Client: What surface of the target does this antibody Fv cover?

The target, a YlxR domain-containing protein from Actinomycetota: MAITSDTPAPGPVRTCVGCRARAAASELLRVVAGSDAGGTPALVPDPDRRAPGRGAHLHPTLECWELAARRRAFPRALRSGVPLAGAPVEDYLASLHHQSDPQHDRPETGARSS

The starting design: VH: QVQLQQSDAELVKPGASVKISCKASGYIFIQYSMHWAKQKPEQGLEWIGYIHPRNGETKYNEKFKGKATLTADKSSSTAYMQLNSLTSEDSAVYFCKRGPYKHWGQGTTLTVSS VL: DIQMTQSPASLSVSVGETVTITCRASENIDDDLAWYQQKQGKSPQLLVYAATNLADGVPSRFSGSGSGTQYSLKINSLQSEDFGSYYCQHEDRHGETFGGGTRLEIK

Predicted structure:
Amino acid sequence: MAITSDTPAPGPVRTCVGCRARAAASELLRVVAGSDAGGTPALVPDPDRRAPGRGAHLHPTLECWELAARRRAFPRALRSGVPLAGAPVEDYLASLHHQSDPQHDRPETGARSS
Amino acid sequence: QVQLQQSDAELVKPGASVKISCKASGYIFIQYSMHWAKQKPEQGLEWIGYIHPRNGETKYNEKFKGKATLTADKSSSTAYMQLNSLTSEDSAVYFCKRGPYKHWGQGTTLTVSS
Amino acid sequence: DIQMTQSPASLSVSVGETVTITCRASENIDDDLAWYQQKQGKSPQLLVYAATNLADGVPSRFSGSGSGTQYSLKINSLQSEDFGSYYCQHEDRHGETFGGGTRLEIK
Repeated sequence: MAITSDTPAPGPVRTCVGCRARAAASELLRVVAGSDAGGTPALVPDPDRRAPGRGAHLHPTLECWELAARRRAFPRALRSGVPLAGAPVEDYLASLHHQSDPQHDRPETGARSS
Repeated sequence: QVQLQQSDAELVKPGASVKISCKASGYIFIQYSMHWAKQKPEQGLEWIGYIHPRNGETKYNEKFKGKATLTADKSSSTAYMQLNSLTSEDSAVYFCKRGPYKHWGQGTTLTVSS
Repeated sequence: DIQMTQSPASLSVSVGETVTITCRASENIDDDLAWYQQKQGKSPQLLVYAATNLADGVPSRFSGSGSGTQYSLKINSLQSEDFGSYYCQHEDRHGETFGGGTRLEIK
């Protein structure tokens, strides 16, 4: 069966290190080793997929984050020689809102001014 | 503090439908799947299915397809399970639980009696 | 789908004894196994996750072990508050499966 010209080309498939399910890379958050704002070695979210180096992929939910943390999946996937703090990824995930009414899910610009 | 508060016990006649609620608090509702389980008196636990409130994705144990319908309301942080065409075999305690493991509701007893 | 076979179905023991409960999976589950305790009339409470890790607040007399298809929960120096039912559970992207349960009764 031929794919029609209106069907997007399939993207790369990756495995979520939390739930171990395979999904399109566009559905997953790439995570890399790096540093937090204070210079501490940390897991860093890479939503734009531009960071160099080895990456791991994760459904962008705290559920899959907790699974990955409890299974120690990130040290294994990233081959880090040092402990990596999880707060940047946790904070990024907690800031995401994926409800059916996106206008009500976004912070107002005024909240940033204070 | 994660809390899952289920609706009160139900006494219903055969052939009826019932809708059991599970109100979540203490965490970001759309970040975690909600699972349901059945426990008949003096028997073990049986998984019914899950819903992920982020995108409405559901998955069911084959035994419960057509019997159970899972929904979620993001605005009230409440998951629901509807059970249809009730018989005495549906008499049980029903639990909601947040994925992954650990967080359970208190259970809702359903009695189907002529 | 994965089947979980738990044994024994019931056990009558005295305070101070050591108890072992086993759970066998129909295929390799890569340590994706949890143990729960359930008191009558209550919801299940997590004891062990990922086969060997104690949940927060669980006494050290509980331990989980095993790999592949065979897993065990051990309770050393049984206490009066340990009586109740115990369940193993496998959870992955395909769903959840519970063992048949073990009722632990005081002798």

Consultant: A largely helical patch. The heavy chain covers the target's L62, acidic E63 and E66, and nearby H97, while the light chain faces basic R20, R70 and R71. Numbering runs sequentially along each chain. All structures and outcomes here are computed predictions about the interface, not measurements.

Client: Is binding better after K to H at heavy-chain position 102, or not?

Consultant: Not. It's predicted to be worse. This CDR-H3 lysine has no stable contact with the target, yet the histidine candidate cannot be placed reliably. The contacts don't explain why. The starting design remains the incumbent.

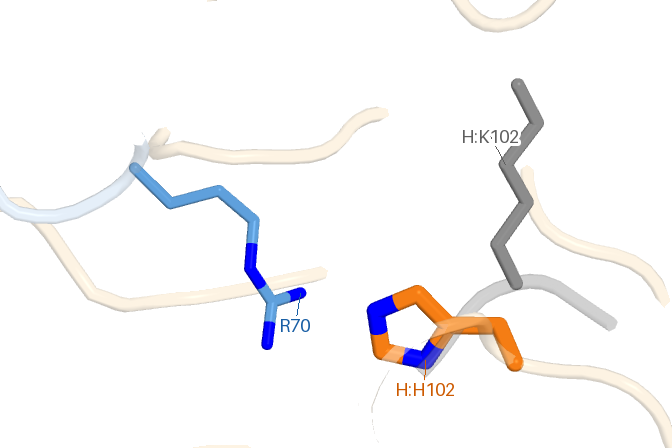
K to H at heavy-chain position 102 near target R70, with the old side chain gray, the new one orange and the target blue. The close-ups each come from a single predicted structure, whose polar contacts are dashed; only those that persist from model to model count as bonds in the text.

Client: Would R to Q at heavy-chain position 54 outcompete the incumbent?

Consultant: Plausibly not; they look evenly matched in the predictions. The CDR-H2 arginine rests against target T61, whereas glutamine only grazes P60 and T61. Elsewhere, the light-chain D30 backbone gains a hydrogen bond to target R20, perhaps compensating. Arginine stays.

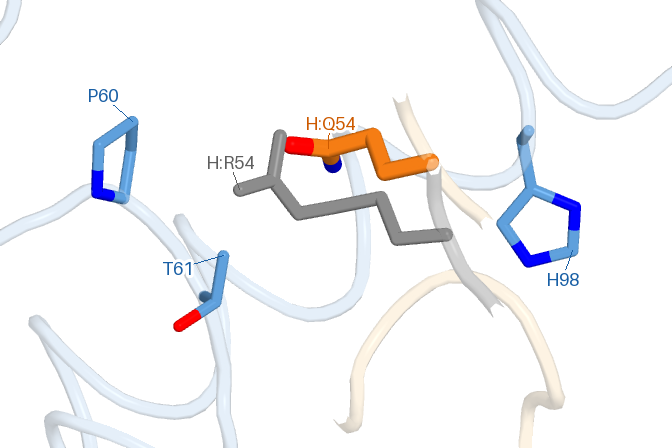
R to Q at heavy-chain position 54, with target P60, T61 and H98.

Client: With D to K at light-chain position 32 and Y to F at light-chain position 49, is binding tightened or loosened?

Consultant: Greatly loosened, by the look of the prediction. The CDR-L1 aspartate forms salt bridges with target R20 and R71, and the framework tyrosine lies against R70. The candidate has no dependable pose. Lysine facing arginines probably brings repulsion, though losing the tyrosine hydroxyl could also matter. Neither edit is kept.

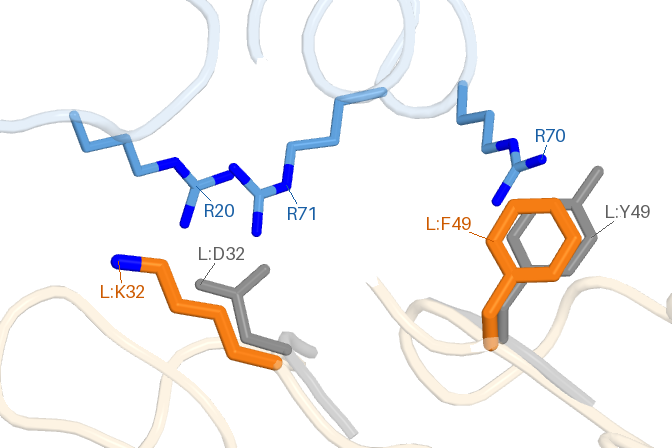
Light-chain D to K at position 32 and Y to F at position 49, overlaid on the earlier pose with target R20, R70 and R71.

Client: Is binding better after I to T at heavy-chain position 30 and H to Q at heavy-chain position 52?

Consultant: Far better, yes, as modelled. In CDR-H1, isoleucine simply leans on target H97, while threonine hydrogen-bonds to it. In CDR-H2, histidine skims target T61 and E63, and glutamine skims only E63. A polar partner for the target's imidazole ring is a likely reason, but the edits come together and share the credit. This candidate becomes the incumbent.

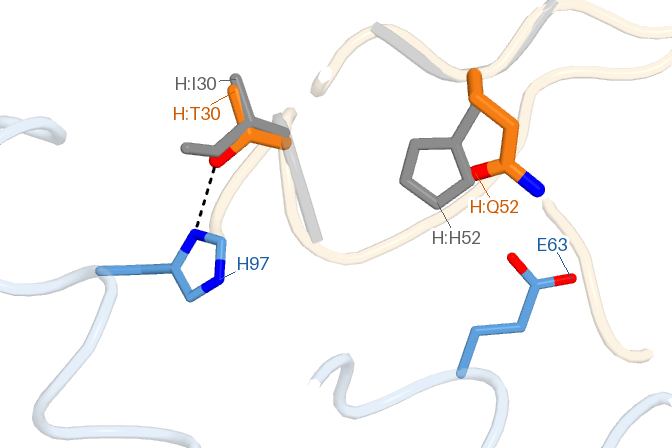
Heavy-chain I to T at position 30 and H to Q at position 52, overlaid in the new pose with target E63 and H97.

Client: Would S to A at heavy-chain position 33 outcompete that design?

Consultant: No, it is expected to lose. Serine hydrogen-bonds to target E63 through both backbone and hydroxyl; alanine keeps only the backbone bond. Light-chain D32 gains some packing against target R71, apparently too little to replace a hydroxyl holding a carboxylate. Serine stays.

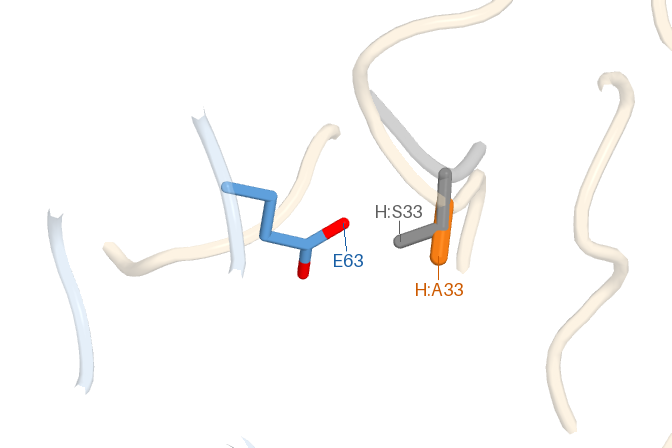
S to A at heavy-chain position 33, with target E63.

Client: Does P to K at heavy-chain position 100 tighten or loosen binding?

Consultant: Seemingly neither, in the prediction. This CDR-H3 proline sits against target E63 and L67. Lysine keeps the L67 contact but brings its positive charge near target R71. The pose shifts: heavy-chain R54 trades target T61 for P60 and H97, and light-chain D30 loses its packing against target R20. Gains and losses may cancel, and proline stays.

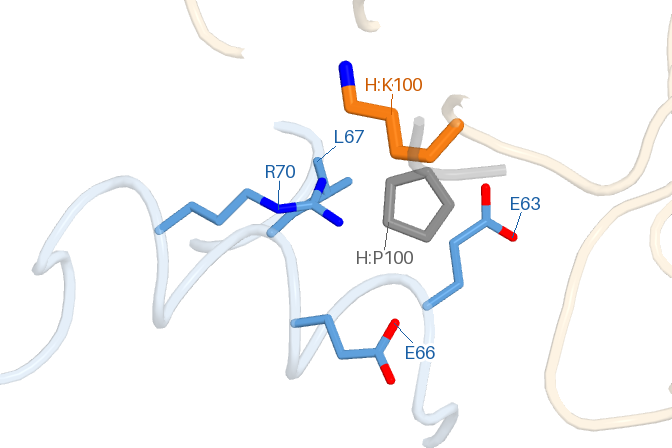
P to K at heavy-chain position 100, with target E63, E66, L67 and R70.

Client: Is binding better after Q to H at heavy-chain position 52 and R to H at heavy-chain position 98, or not?

Consultant: Not. It's computed to be far worse. The restored CDR-H2 histidine meets target L62, where glutamine brushes E63. In CDR-H3, arginine's faint touch on target E66 gives way to no lasting contact. The antibody also sits differently, and neither edit can be blamed alone. Both are dropped.

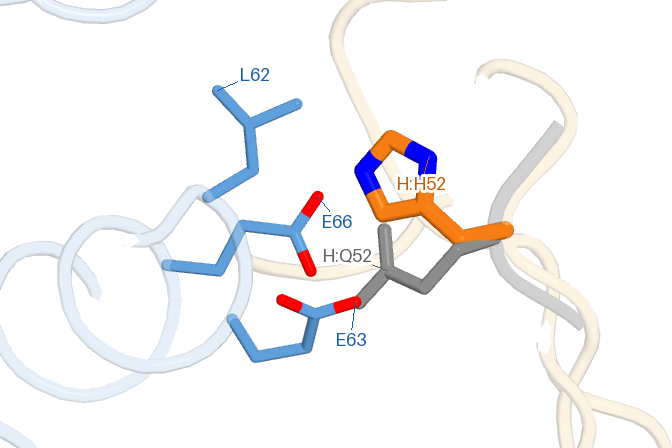
Q to H at heavy-chain position 52, overlaid in the new pose with target L62, E63 and E66.

Client: Would R to V at heavy-chain position 98, with R to Y at light-chain position 93, outcompete the incumbent?

Consultant: No, it is predicted to lose heavily, so the incumbent stands. The heavy-chain arginine just reaches target E66, and the CDR-L3 arginine lies against R20 and A21. With both replaced, no convincing pose emerges. Both candidates lacking heavy-chain R98 fare badly, which suggests it matters, though neither isolates it.

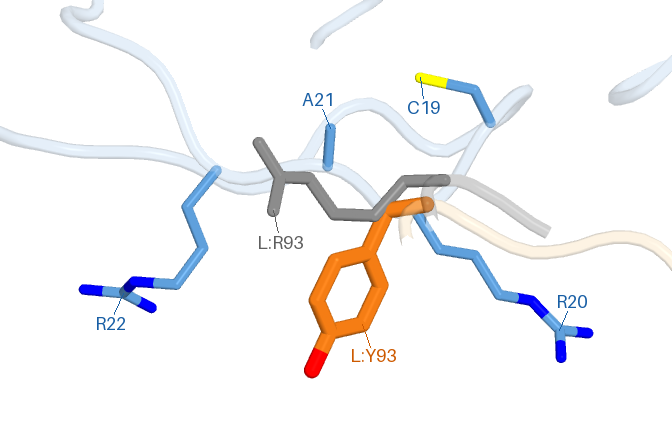
R to Y at light-chain position 93, overlaid on the earlier pose with target C19, R20, A21 and R22.

Client: With D to E at light-chain position 56, is binding tightened or loosened?

Consultant: Seemingly neither, as modelled. Neither acid engages the target steadily from this CDR-L2 position, so a longer side chain with the same charge presumably changes little. Aspartate stays.

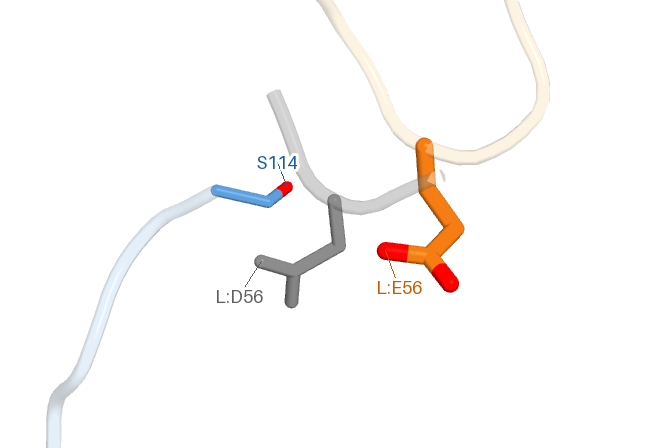
D to E at light-chain position 56, with target S114.

Client: Is binding better after I to S at heavy-chain position 28 and R to K at light-chain position 93?

Consultant: Better, yes, by prediction, and both edits carry forward. The CDR-H1 isoleucine presses on target H97, which serine hardly reaches. The light-chain arginine contacts target R20 and A21, while lysine keeps only A21. Contacts thin out, so they don't explain the gain. Easing a positive side chain away from target R20 might help, but that is conjecture.

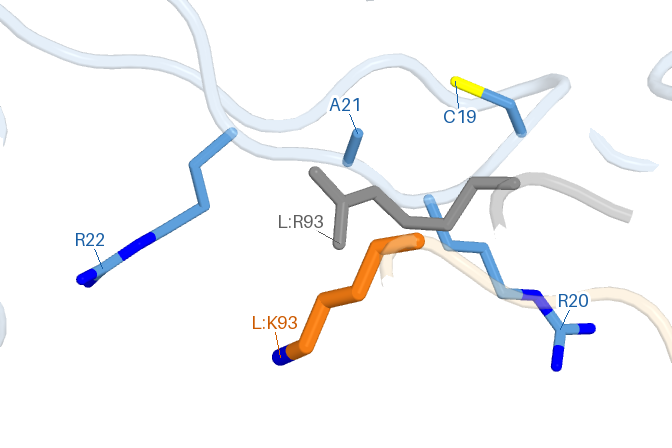
R to K at light-chain position 93, with target C19, R20, A21 and R22.

Client: Would Y to E at heavy-chain position 32, with S to H at heavy-chain position 33, outcompete the new incumbent?

Consultant: No, it is expected to lose by a wide margin. The tyrosine lies across target L62, E63 and E66 and hydrogen-bonds to E66, while the serine holds E63. The candidate finds no reliable placement. Glutamate probably repels this acidic stretch, and histidine may crowd the serine's space. Neither is kept.

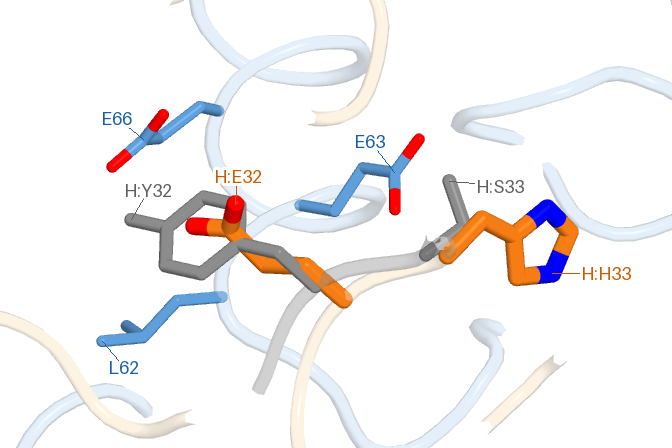
Heavy-chain Y to E at position 32 and S to H at position 33, overlaid on the earlier pose with target L62, E63 and E66.

Client: Does Y to V at heavy-chain position 27 tighten or loosen binding?

Consultant: It loosens it greatly, going by the prediction. Neither residue makes steady contact with the target, yet the antibody adopts another pose. The ring may support the shape of CDR-H1, although the contacts cannot show that. Tyrosine stays.

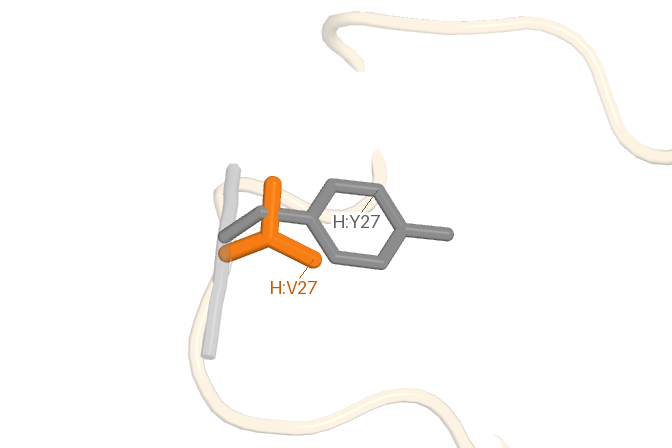
Y to V at heavy-chain position 27, overlaid in the new pose, with no target residue close enough to draw.

Client: Is binding better after Q to L at heavy-chain position 31 and D to E at light-chain position 30, or not?

Consultant: Not. It's predicted to be far worse. Glutamine hydrogen-bonds to target H97 and to the backbone of L62 and L93. Leucine still packs there and makes backbone-to-backbone bonds, but its side chain cannot hydrogen-bond. Either light-chain acid keeps the packing and salt bridge with target R20, so the missing amide is the likelier cause, though unproven. Both edits are dropped.

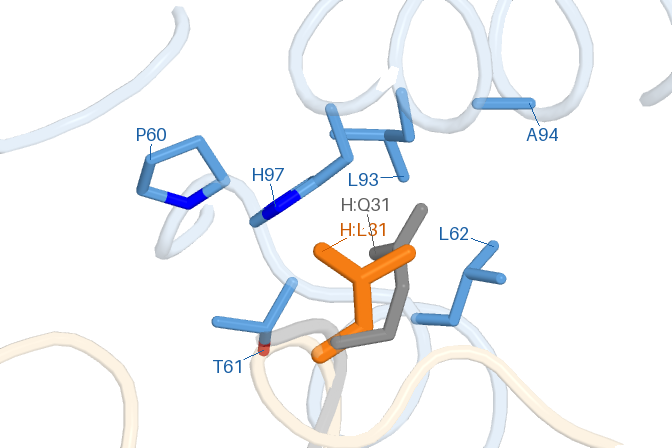
Q to L at heavy-chain position 31, with target residues including L62, L93 and H97.

Client: Would P to H at heavy-chain position 100 outcompete the incumbent?

Consultant: Yes, the predictions suggest it would. Histidine preserves proline's packing against target E63 and L67 and adds a hydrogen bond to E63. Lysine here makes no such bond and brings no gain, so a well-placed donor seems to count for more than positive charge. This candidate is now the incumbent.

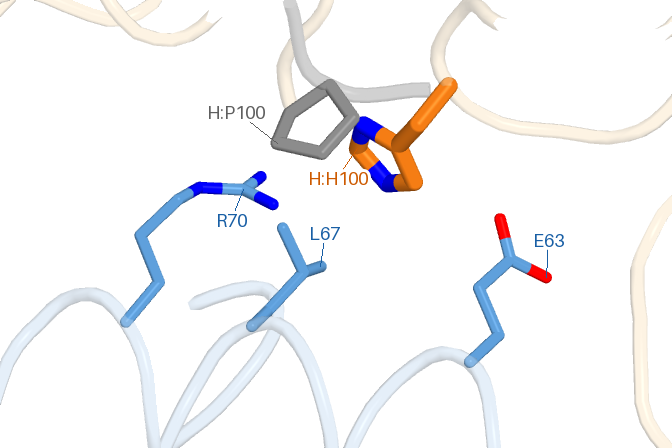
P to H at heavy-chain position 100, with target E63, L67 and R70.

Client: With H to P at heavy-chain position 100 and Y to L at heavy-chain position 101, is binding tightened or loosened?

Consultant: Loosened, as computed. Proline gives up the hydrogen bond to target E63, and leucine only grazes R70, where tyrosine packs. Light-chain D32 gains a salt bridge with target R20. Proline alone already trails histidine, so leucine's share is unclear. The incumbent holds.

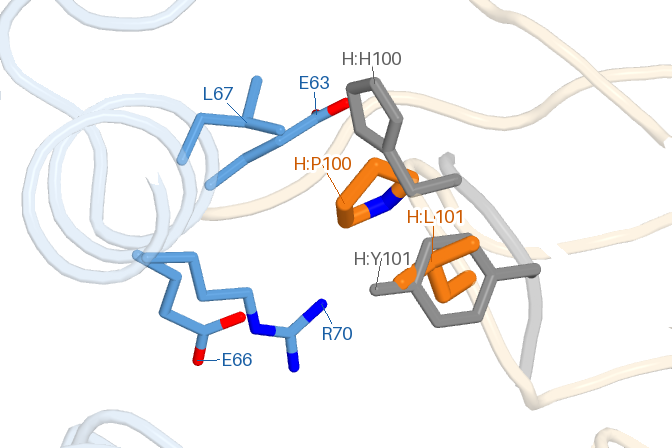
Heavy-chain H to P at position 100 and Y to L at position 101, with target E63, E66, L67 and R70.

Client: Is binding better after Y to D at heavy-chain position 27?

Consultant: No, predicted binding is far worse, and tyrosine stays. Aspartate settles against target H104, which tyrosine only brushes, and light-chain K93 gains contact with target R20. However, heavy-chain R98 loses the salt bridge it makes with target E108 in the incumbent. Since valine also fares badly here, the aromatic ring plausibly organizes its neighbours.

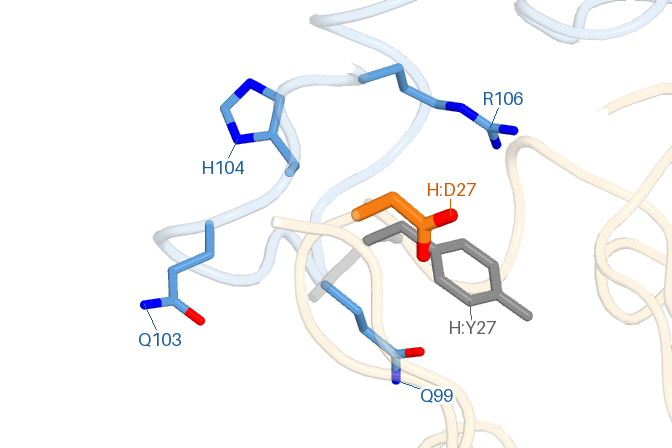
Y to D at heavy-chain position 27, with target Q99, Q103, H104 and R106.

Client: Which design comes out best overall?

Consultant: The one combining heavy-chain S28, T30, Q52 and H100 with light-chain K93. It is predicted to bind far better than the start, with a confidently modelled interface.

Its sequence: VH: QVQLQQSDAELVKPGASVKISCKASGYSFTQYSMHWAKQKPEQGLEWIGYIQPRNGETKYNEKFKGKATLTADKSSSTAYMQLNSLTSEDSAVYFCKRGHYKHWGQGTTLTVSS VL: DIQMTQSPASLSVSVGETVTITCRASENIDDDLAWYQQKQGKSPQLLVYAATNLADGVPSRFSGSGSGTQYSLKINSLQSEDFGSYYCQHEDKHGETFGGGTRLEIK

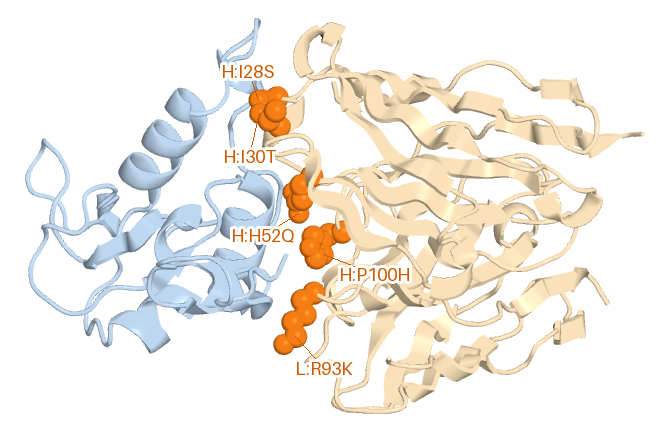
The whole final complex, with the target pale blue, the binder pale orange and side chains that differ from the start as orange spheres.

Client: What does this target want from a binder?

Consultant: The predictions favor hydrogen-bonding side chains around target E63 and H97. Heavy-chain S33 and H100 hold E63, heavy-chain T30 and Q31 engage H97, and that glutamine also grips the target's backbone. Aromatic heavy-chain Y32 and Y101 cover target E66 and R70 respectively, while acidic light-chain D30 and D32 pair with target R20 and R71.

They also favor keeping heavy-chain Y27, despite its scant contact, along with heavy-chain K102 and probably R98. They disfavor removing the hydroxyl of heavy-chain S33. Judging from paired edits, they also disfavor a nonpolar side chain at heavy-chain position 31, an acid at heavy-chain position 32 facing the target's glutamates, and a base at light-chain position 32 facing its arginines.